Reading a minibinder's interface with a MarR family regulator

Target, a MarR family winged helix-turn-helix transcriptional regulator from Bacillales: MNRREELYSVMSDYVAKLVVGYAKMNELSSSQLYILKVLGTKGDKNCSELAKLLDVSLPAVTSLVNKLVKKGYVRRHTPENNRRVVMLQISQPGLEMLRQSDARFAEIMDEMLQDFPEEELDVLLGYYKRMNGNMKIKQMQD

Starting design, a 66-residue minibinder: SILEEAIDWVFNGDPTLEEIRREIRRLLAKAEEAKARGDGDGVEKYFEYLEAAFFLSNMYYSEKYR

This is the structural model for those sequences.
């Protein structure tokens, strides 16, 4: 097995381990967490906007949103300037849920990097920047 | 959860590459069935099936190139 194939195997294993690490966040489904992330980072949205982002029907998004509202993570409000539009806003408990998700990610990353001295982290950072620069998807999204 | 069952199956069941590939196909078919329901529970199952298939795809390539 050549070094590239060994890297394919090792990198795939790391991605699988990241998925396992996130599986322990079982209170919310991935779609519910994604909705919270959008509302927490991109601002208030209506259900039509979320349906487009998730590529699913409006009734399906409305059902997902209802679950988040029932759990207290999202609230509905009508802007003073347009009372015909119902906007969705992340609540303080919803923001705390996002903080917990971010903290879990940081714990996984810290574990992965736990035994690297600073000079090795600098080298690793350079490799990751180089690999990110090779990927066309980043150029389209940035 | 669907993802937790897939994780347990791989680590405790020690499936072959062909078994993993077959399960990926099954999970993707289930994902499409769930999305076709058109309700919120169906969409949640759709993404749960996709997550499990994504995990198994990474396990497949991890083993294939070992």
């Amino acid at each position: 097995m050549n070094r590239r194939e060994e890297l394919y195997s090792v990198m795939s294993d790391y991605v699988a381990k990241l998925v396992v690490g996130y599986a322990k966040m079982n209170e919310l489904s991935s779609s519910q967490l994604y909705i919270l992330k959008v509302l927490g980072t991109k601002g208030d949205k209506n259900c039509s906007e979320l349906a487009k982002l998730l590529d699913v029907s409006l009734p399906a998004v409305t059902s997902l949103v209802n679950k988040l509202v029932k759990k207290g993570y999202v609230r509905r409000h009508t802007p003073e300037n347009n009372r015909r539009v119902v906007m969705l806003q992340i609540s303080q408990p919803g923001l705390e849920m996002l903080r917990q998700s971010d903290a879990r990610f940081a714990e996984i990353m810290d574990e992965m990097l736990q035994d690297f001295p600073e000079e090795e982290l600098d080298v690793l950072l350079g490799y990751y920047k180089r690999m990110n620069g090779n990927m066309k998807i980043k150029q389209m999204q940035d | 959860s669907i993802l937790e069952e897939a994780i347990d199956w791989v680590f405790n069941g020690d499936p072959t590459l062909e078994e993993i590939r077959r399960e990926i196909r099954r999970l993707l078919a289930k994902a499409e069935e769930a999305k076709a329901r058109g309700d919120g529970d169906g969409v949640e199952k759709y993404f749960e099936y996709l997550e499990a298939a994504f995990f198994l795809s990474n396990m497949y390539y991890s083993e294939k190139y070992r």

The site includes a largely helical stretch of the target from Glu5 to Ala23, a patch from Ser29 to Tyr34, and residues between Leu54 and Lys67. The binder meets it mainly through helix 3. All structures and changes in binding here come from computation, not experiment. Each round makes substitutions in the parent, the best binder so far, and is judged against it.

Round 1. What follows from changing Val43 to Ile and Tyr65 to Asn?

Prediction: A large loss. In the parent, Val43 rests against the target's Val56, Ala60 and Leu64, while Tyr65 covers its Glu5, Tyr8 and Ser9. The variant cannot be placed reliably, so its contacts are unknown. Extra bulk at 43 or removal of the ring at 65 could be responsible. The parent stays.

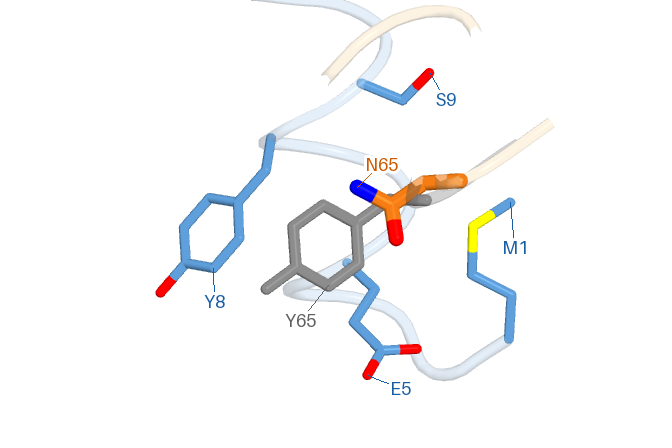
Tyr65 to Asn near the target's Glu5, Tyr8 and Ser9, with the old side chain gray, the new one orange and target residues blue. Each close-up shows one of several predicted models, with close polar atoms joined by dashes; the discussion ignores those that don't recur across predictions.

Round 2. How does the binder fare with Ile7 to Glu and Tyr61 to Phe?

Prediction: Computed binding goes down. Glu7, in helix 1, keeps isoleucine's contact with the target's Val20 and adds a salt bridge to its Lys24. Either ring at 61 only grazes the target. However, binder Leu3 loses target Ala23 and binder Phe55 loses target Val19, suggesting that a charge disturbs this nonpolar patch. Neither substitution is kept.

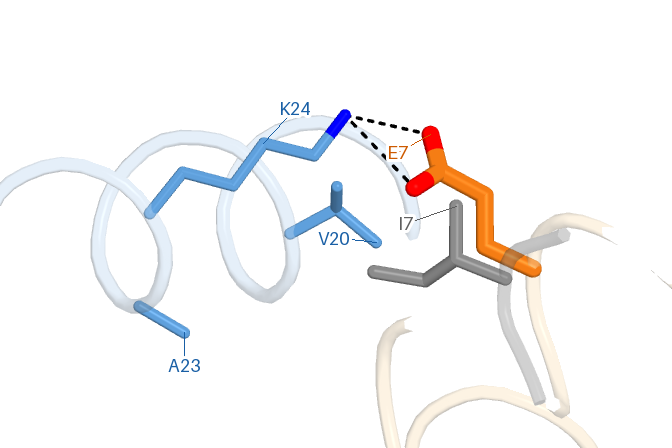
Ile7 to Glu beside the target's Val20, Ala23 and Lys24.

Round 3. What do Asn58 to Ile and Ser62 to Ala do together?

Prediction: The pair underperforms in silico and is dropped. Ile58 adds the target's Ser12 to asparagine's contacts with Val15 and Ala16. Ala62 retains the backbone hydrogen bond to target Ser9 but loses Asp13, which forms a salt bridge with binder Arg66. Binder Met59 leaves target Ala16, perhaps because branched isoleucine shifts the helix.

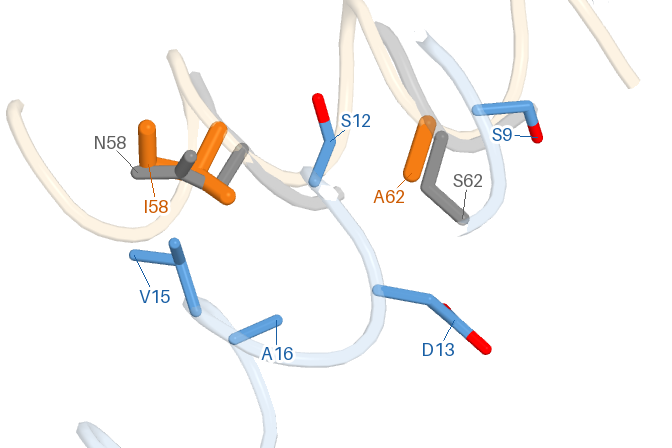
Asn58 to Ile and Ser62 to Ala facing the target's Ser9, Ser12, Asp13, Val15 and Ala16.

Round 4. What happens with Lys35 to Glu and Ser62 to Leu?

Prediction: The modelled interface deteriorates sharply, and the parent stands. Lys35, in helix 2, forms a salt bridge and a hydrogen bond with the target's Asp55, which glutamate would tend to repel. Ser62 lies against target Ser12 and Asp13, where leucine may not fit. No dependable model of the complex emerges to separate these explanations.

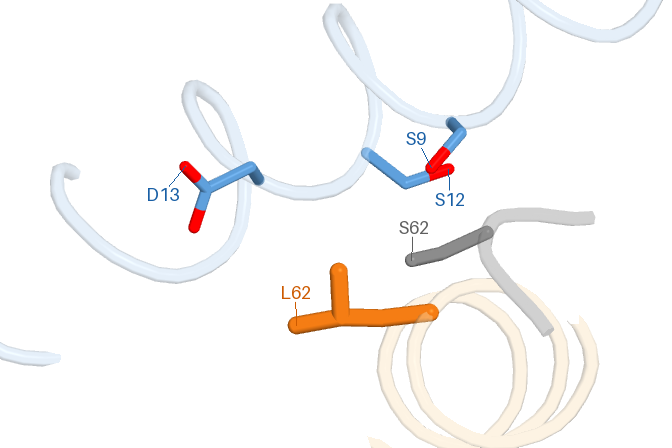
Ser62 to Leu near the target's Ser9, Ser12 and Asp13.

Round 5. How do Phe47 to Trp and Met59 to Ile affect binding?

Prediction: A gain, and this becomes the parent. Phe47 touches the target's Ser31 and Leu54; tryptophan keeps both and reaches Ser30 and Tyr34. Ile59 meets target Ala16 just as methionine does. The broader ring is the likelier cause, since it covers more surface, though neither substitution is tried alone.

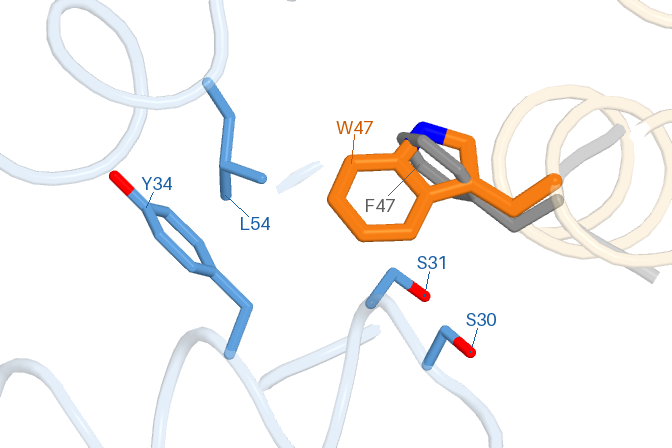
Phe47 to Trp among the target's Ser30, Ser31, Tyr34 and Leu54.

Round 6. What comes of Glu4 to Leu with Glu48 to Asp?

Prediction: The combination is predicted to be advantageous and is carried forward. Position 4, in helix 1, only brushes the target's Ala23 before and after, and neither acid at 48 makes lasting contact. Leucine may suit that nonpolar neighbor better, but the contacts do not explain the gain.

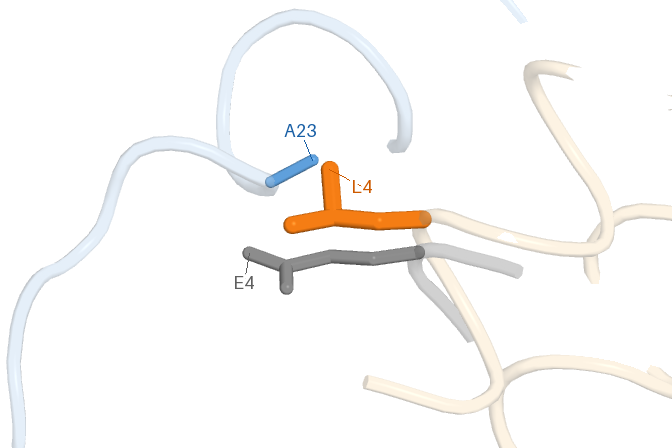
Glu4 to Leu beside the target's Ala23.

Round 7. Where do Ser62 to Leu and Tyr65 to Leu lead?

Prediction: Computed binding falls steeply, so both are discarded. The parent uses these residues to hold the end of helix 3 against the target between Glu5 and Asp13, and the variant has no trustworthy placement. Leucine may be too bulky at 62 and a poor replacement for a flat ring at 65.

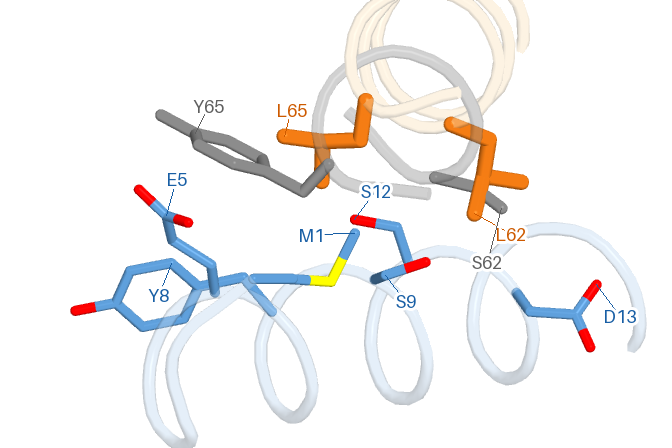
Ser62 to Leu and Tyr65 to Leu near the target's Glu5, Tyr8, Ser9, Ser12 and Asp13.

Round 8. What is the effect of Arg25 to Glu and Ser62 to Ala?

Prediction: The variant outperforms in silico and takes over as parent. Position 25, in helix 2, has no stable target contact in either form. Ala62 preserves serine's backbone hydrogen bond to target Ser9 and its packing on Ser12 and Asp13, so the hydroxyl seems dispensable. These unchanged contacts leave the gain unexplained, but cast suspicion on Ile58 in round 3.

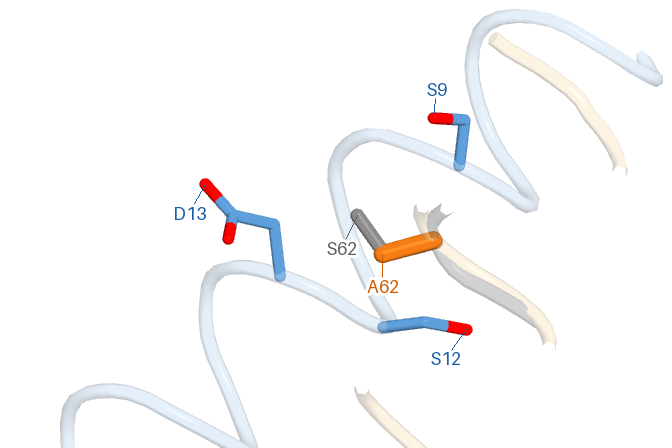
Ser62 to Ala against the target's Ser9, Ser12 and Asp13.

Round 9. How does the design respond to Asp41 to Thr and Ala62 to Ile?

Prediction: These are predicted to be severely damaging and are not kept. Thr41 trades a salt bridge with the target's Lys67 for a hydrogen bond. Ile62 still touches target Ser12 and Asp13 but loses the backbone bond to Ser9. Although binder Tyr65 gains target Met1, binder Phe54 leaves target Val19, and binder Asn58 and Ile59 leave target Ala16. Bulk at 62 may be prying the helices apart.

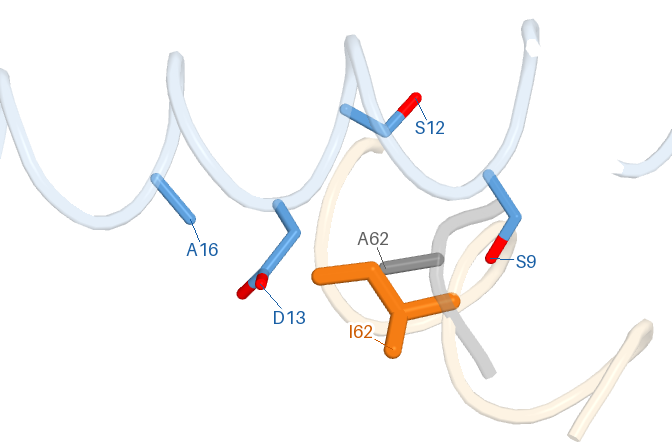
Ala62 to Ile near the target's Ser9, Ser12, Asp13 and Ala16.

Round 10. What results from Asn58 to Asp and Tyr65 to His?

Prediction: A large loss, leaving the parent in place. The binder's position on the target becomes uncertain. Aspartate would put a charge where Asn58 meets the target's nonpolar Val15 and Ala16, and histidine offers a smaller, more polar ring where Tyr65 meets its Glu5, Tyr8 and Ser9. Either could be costly.

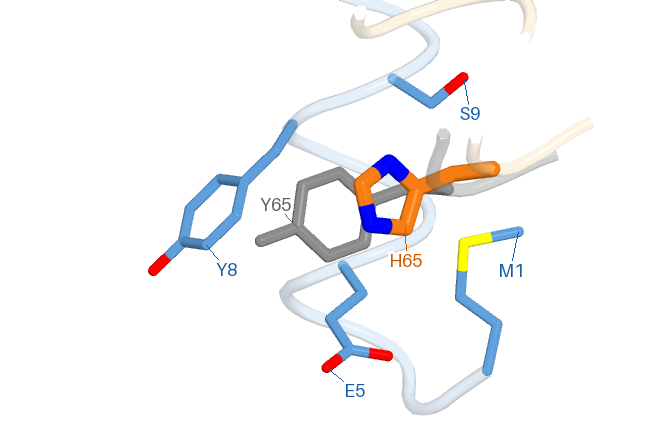
Tyr65 to His near the target's Glu5, Tyr8 and Ser9.

Round 11. How do Leu3 to Phe and Asn58 to Ala compare with the parent?

Prediction: The modelled interface deteriorates, and the parent is retained. Phe3 still meets the target's Val19 and Ala23, and Ala58 still meets its Val15 and Ala16. Binder Leu4, which rests on target Ala23 in this parent, loses that contact. The ring may displace its neighbor, or alanine may fill the space at 58 less well.

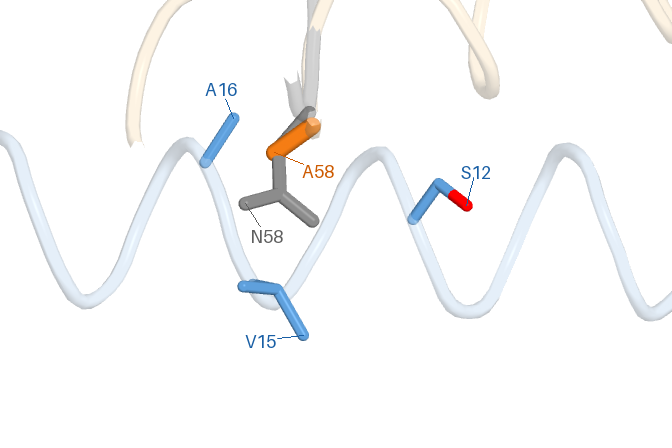
Asn58 to Ala facing the target's Ser12, Val15 and Ala16.

Round 12. What happens when Leu3 goes to Ile and Asp41 to Glu?

Prediction: Both are tolerated, with computed binding about level, so the parent stays. Ile3 preserves the packing on the target's Val19 and Ala23. Glu41 gives up the salt bridge to target Lys67, and binder Glu44 loses a hydrogen bond to target Ser29. Neither polar link appears essential.

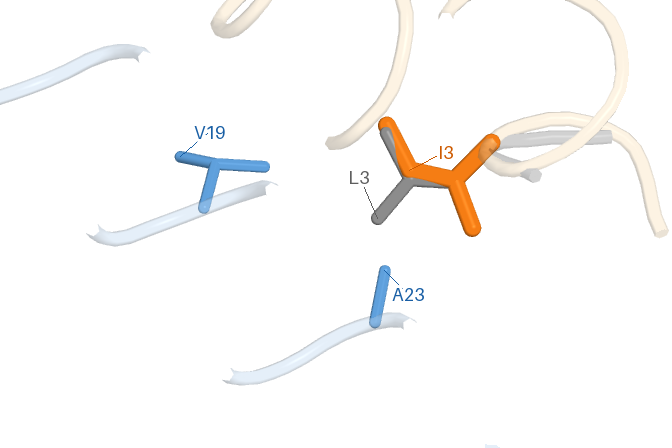
Leu3 to Ile beside the target's Val19 and Ala23.

Round 13. What do Phe11 to Tyr and Glu51 to Asp bring?

Prediction: Computed binding goes up, making this the parent. Either ring at 11, in helix 1, barely reaches the target's Val20. Asp51 keeps glutamate's hydrogen bond to target Ser30, while binder Glu44 loses its bond to target Ser29. A shorter acid may give up less flexibility on binding, but no new contact accounts for the gain.

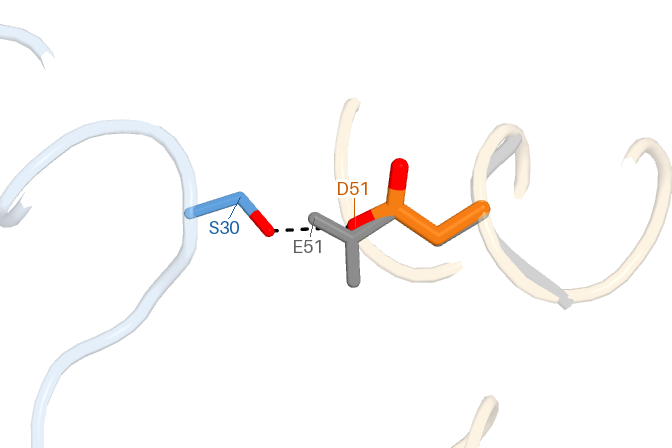
Glu51 to Asp next to the target's Ser30.

Round 14. What follows from Asp39 to Thr and Arg66 to Gln?

Prediction: Essentially no change, and the substitutions are not adopted. Both positions lie outside the binder's helices. Before and after, 39 only skims the target's Ala60, and 66 its Met1 and Ser9. Such marginal contact may be why removing these charges matters little.

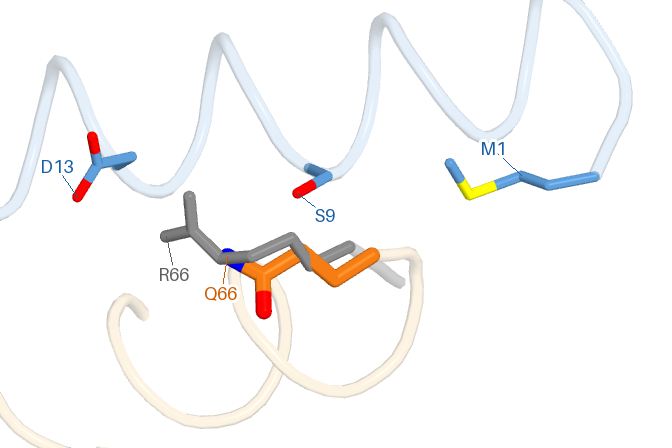
Arg66 to Gln near the target's Met1, Ser9 and Asp13.

Round 15. How does the binder fare with Phe55 to Arg and Ala62 to Ser?

Prediction: It underperforms badly in silico and is set aside. Phe55 normally covers the target's Ala16, Val19 and Val20, and Ala62 sits against its Ser12 and Asp13; the variant yields no reliable complex. Earlier parents accommodate Ser62, so the likelier cause is arginine bringing a charge onto a hydrophobic surface.

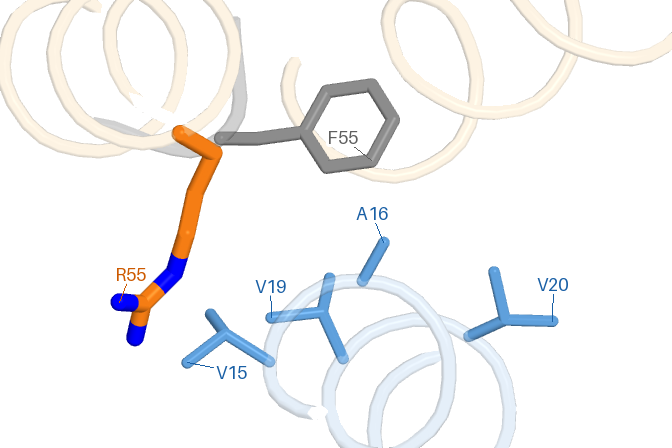
Phe55 to Arg near the target's Val15, Ala16, Val19 and Val20.

Round 16. What is the effect of Leu3 to Val and Val43 to Ala?

Prediction: The pair is predicted to be very damaging, and the parent stands. Val3 hardly reaches the target's Val19 and Ala23. Ala43 touches target Ala60 in place of Val56 and Leu64. Binder Trp47 gains target Val56 but loses Ser30, while binder Asp41 and Glu44 lose target Lys67 and Ser29, respectively. The shorter side chains probably leave gaps that let the binder shift.

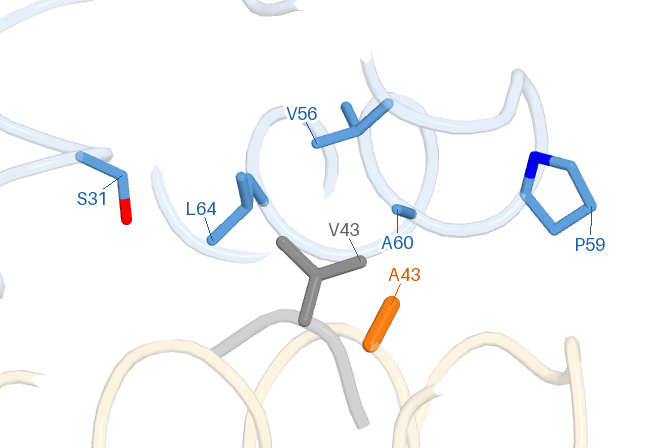
Val43 to Ala among the target's Val56, Ala60 and Leu64.

The best design is the one from round 13: SILLEAIDWVYNGDPTLEEIRREIERLLAKAEEAKARGDGDGVEKYWDYLDAAFFLSNIYYAEKYR

It carries Leu4, Tyr11, Glu25, Trp47, Asp48, Asp51, Ile59 and Ala62. Its interface is modelled with confidence, and its predicted binding is far better than the starting design's.

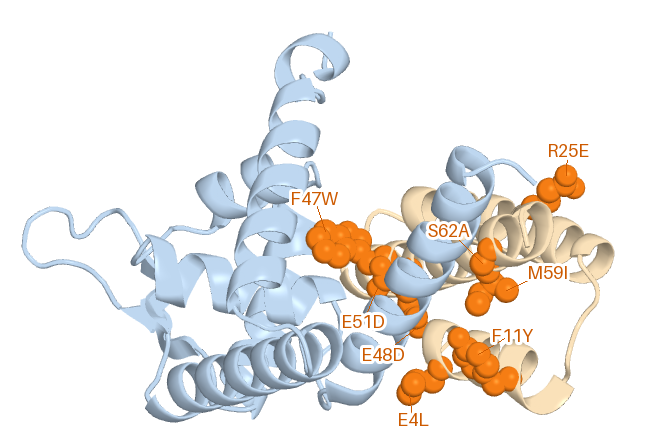
The whole final complex, with the target pale blue, the binder pale orange and side chains that differ from the start as orange spheres.

What does this target want from a binder? Because substitutions come in pairs, single-position preferences are inferences. The predictions favor nonpolar cover for the target's Val15, Ala16, Val19, Val20 and Ala23, supplied by binder Phe54, Phe55 and Ile59 along with Leu4, Ile7 and Leu or Ile at 3. Binder Asn58 also belongs here, as Ile, Asp and Ala each appear only in predicted losses.

Further along, they favor binder Val43 against target Val56 and Leu64, a broad Trp47 against target Ser30, Ser31 and Tyr34, and an acid at 51 bonding to target Ser30. Binder Glu44 links to target Gln32 and Lys67 but is never varied, while the salt bridge from binder Asp41 seems optional. At the end of helix 3, they favor Ala or Ser at 62, letting the backbone approach target Ser9, and Tyr65 over target Glu5, Tyr8 and Ser9.

The predictions argue against bulk at binder position 62, replacing Tyr65, resizing Val43, and placing charge at 7, 55 or 58, where the binder faces the target's nonpolar surface.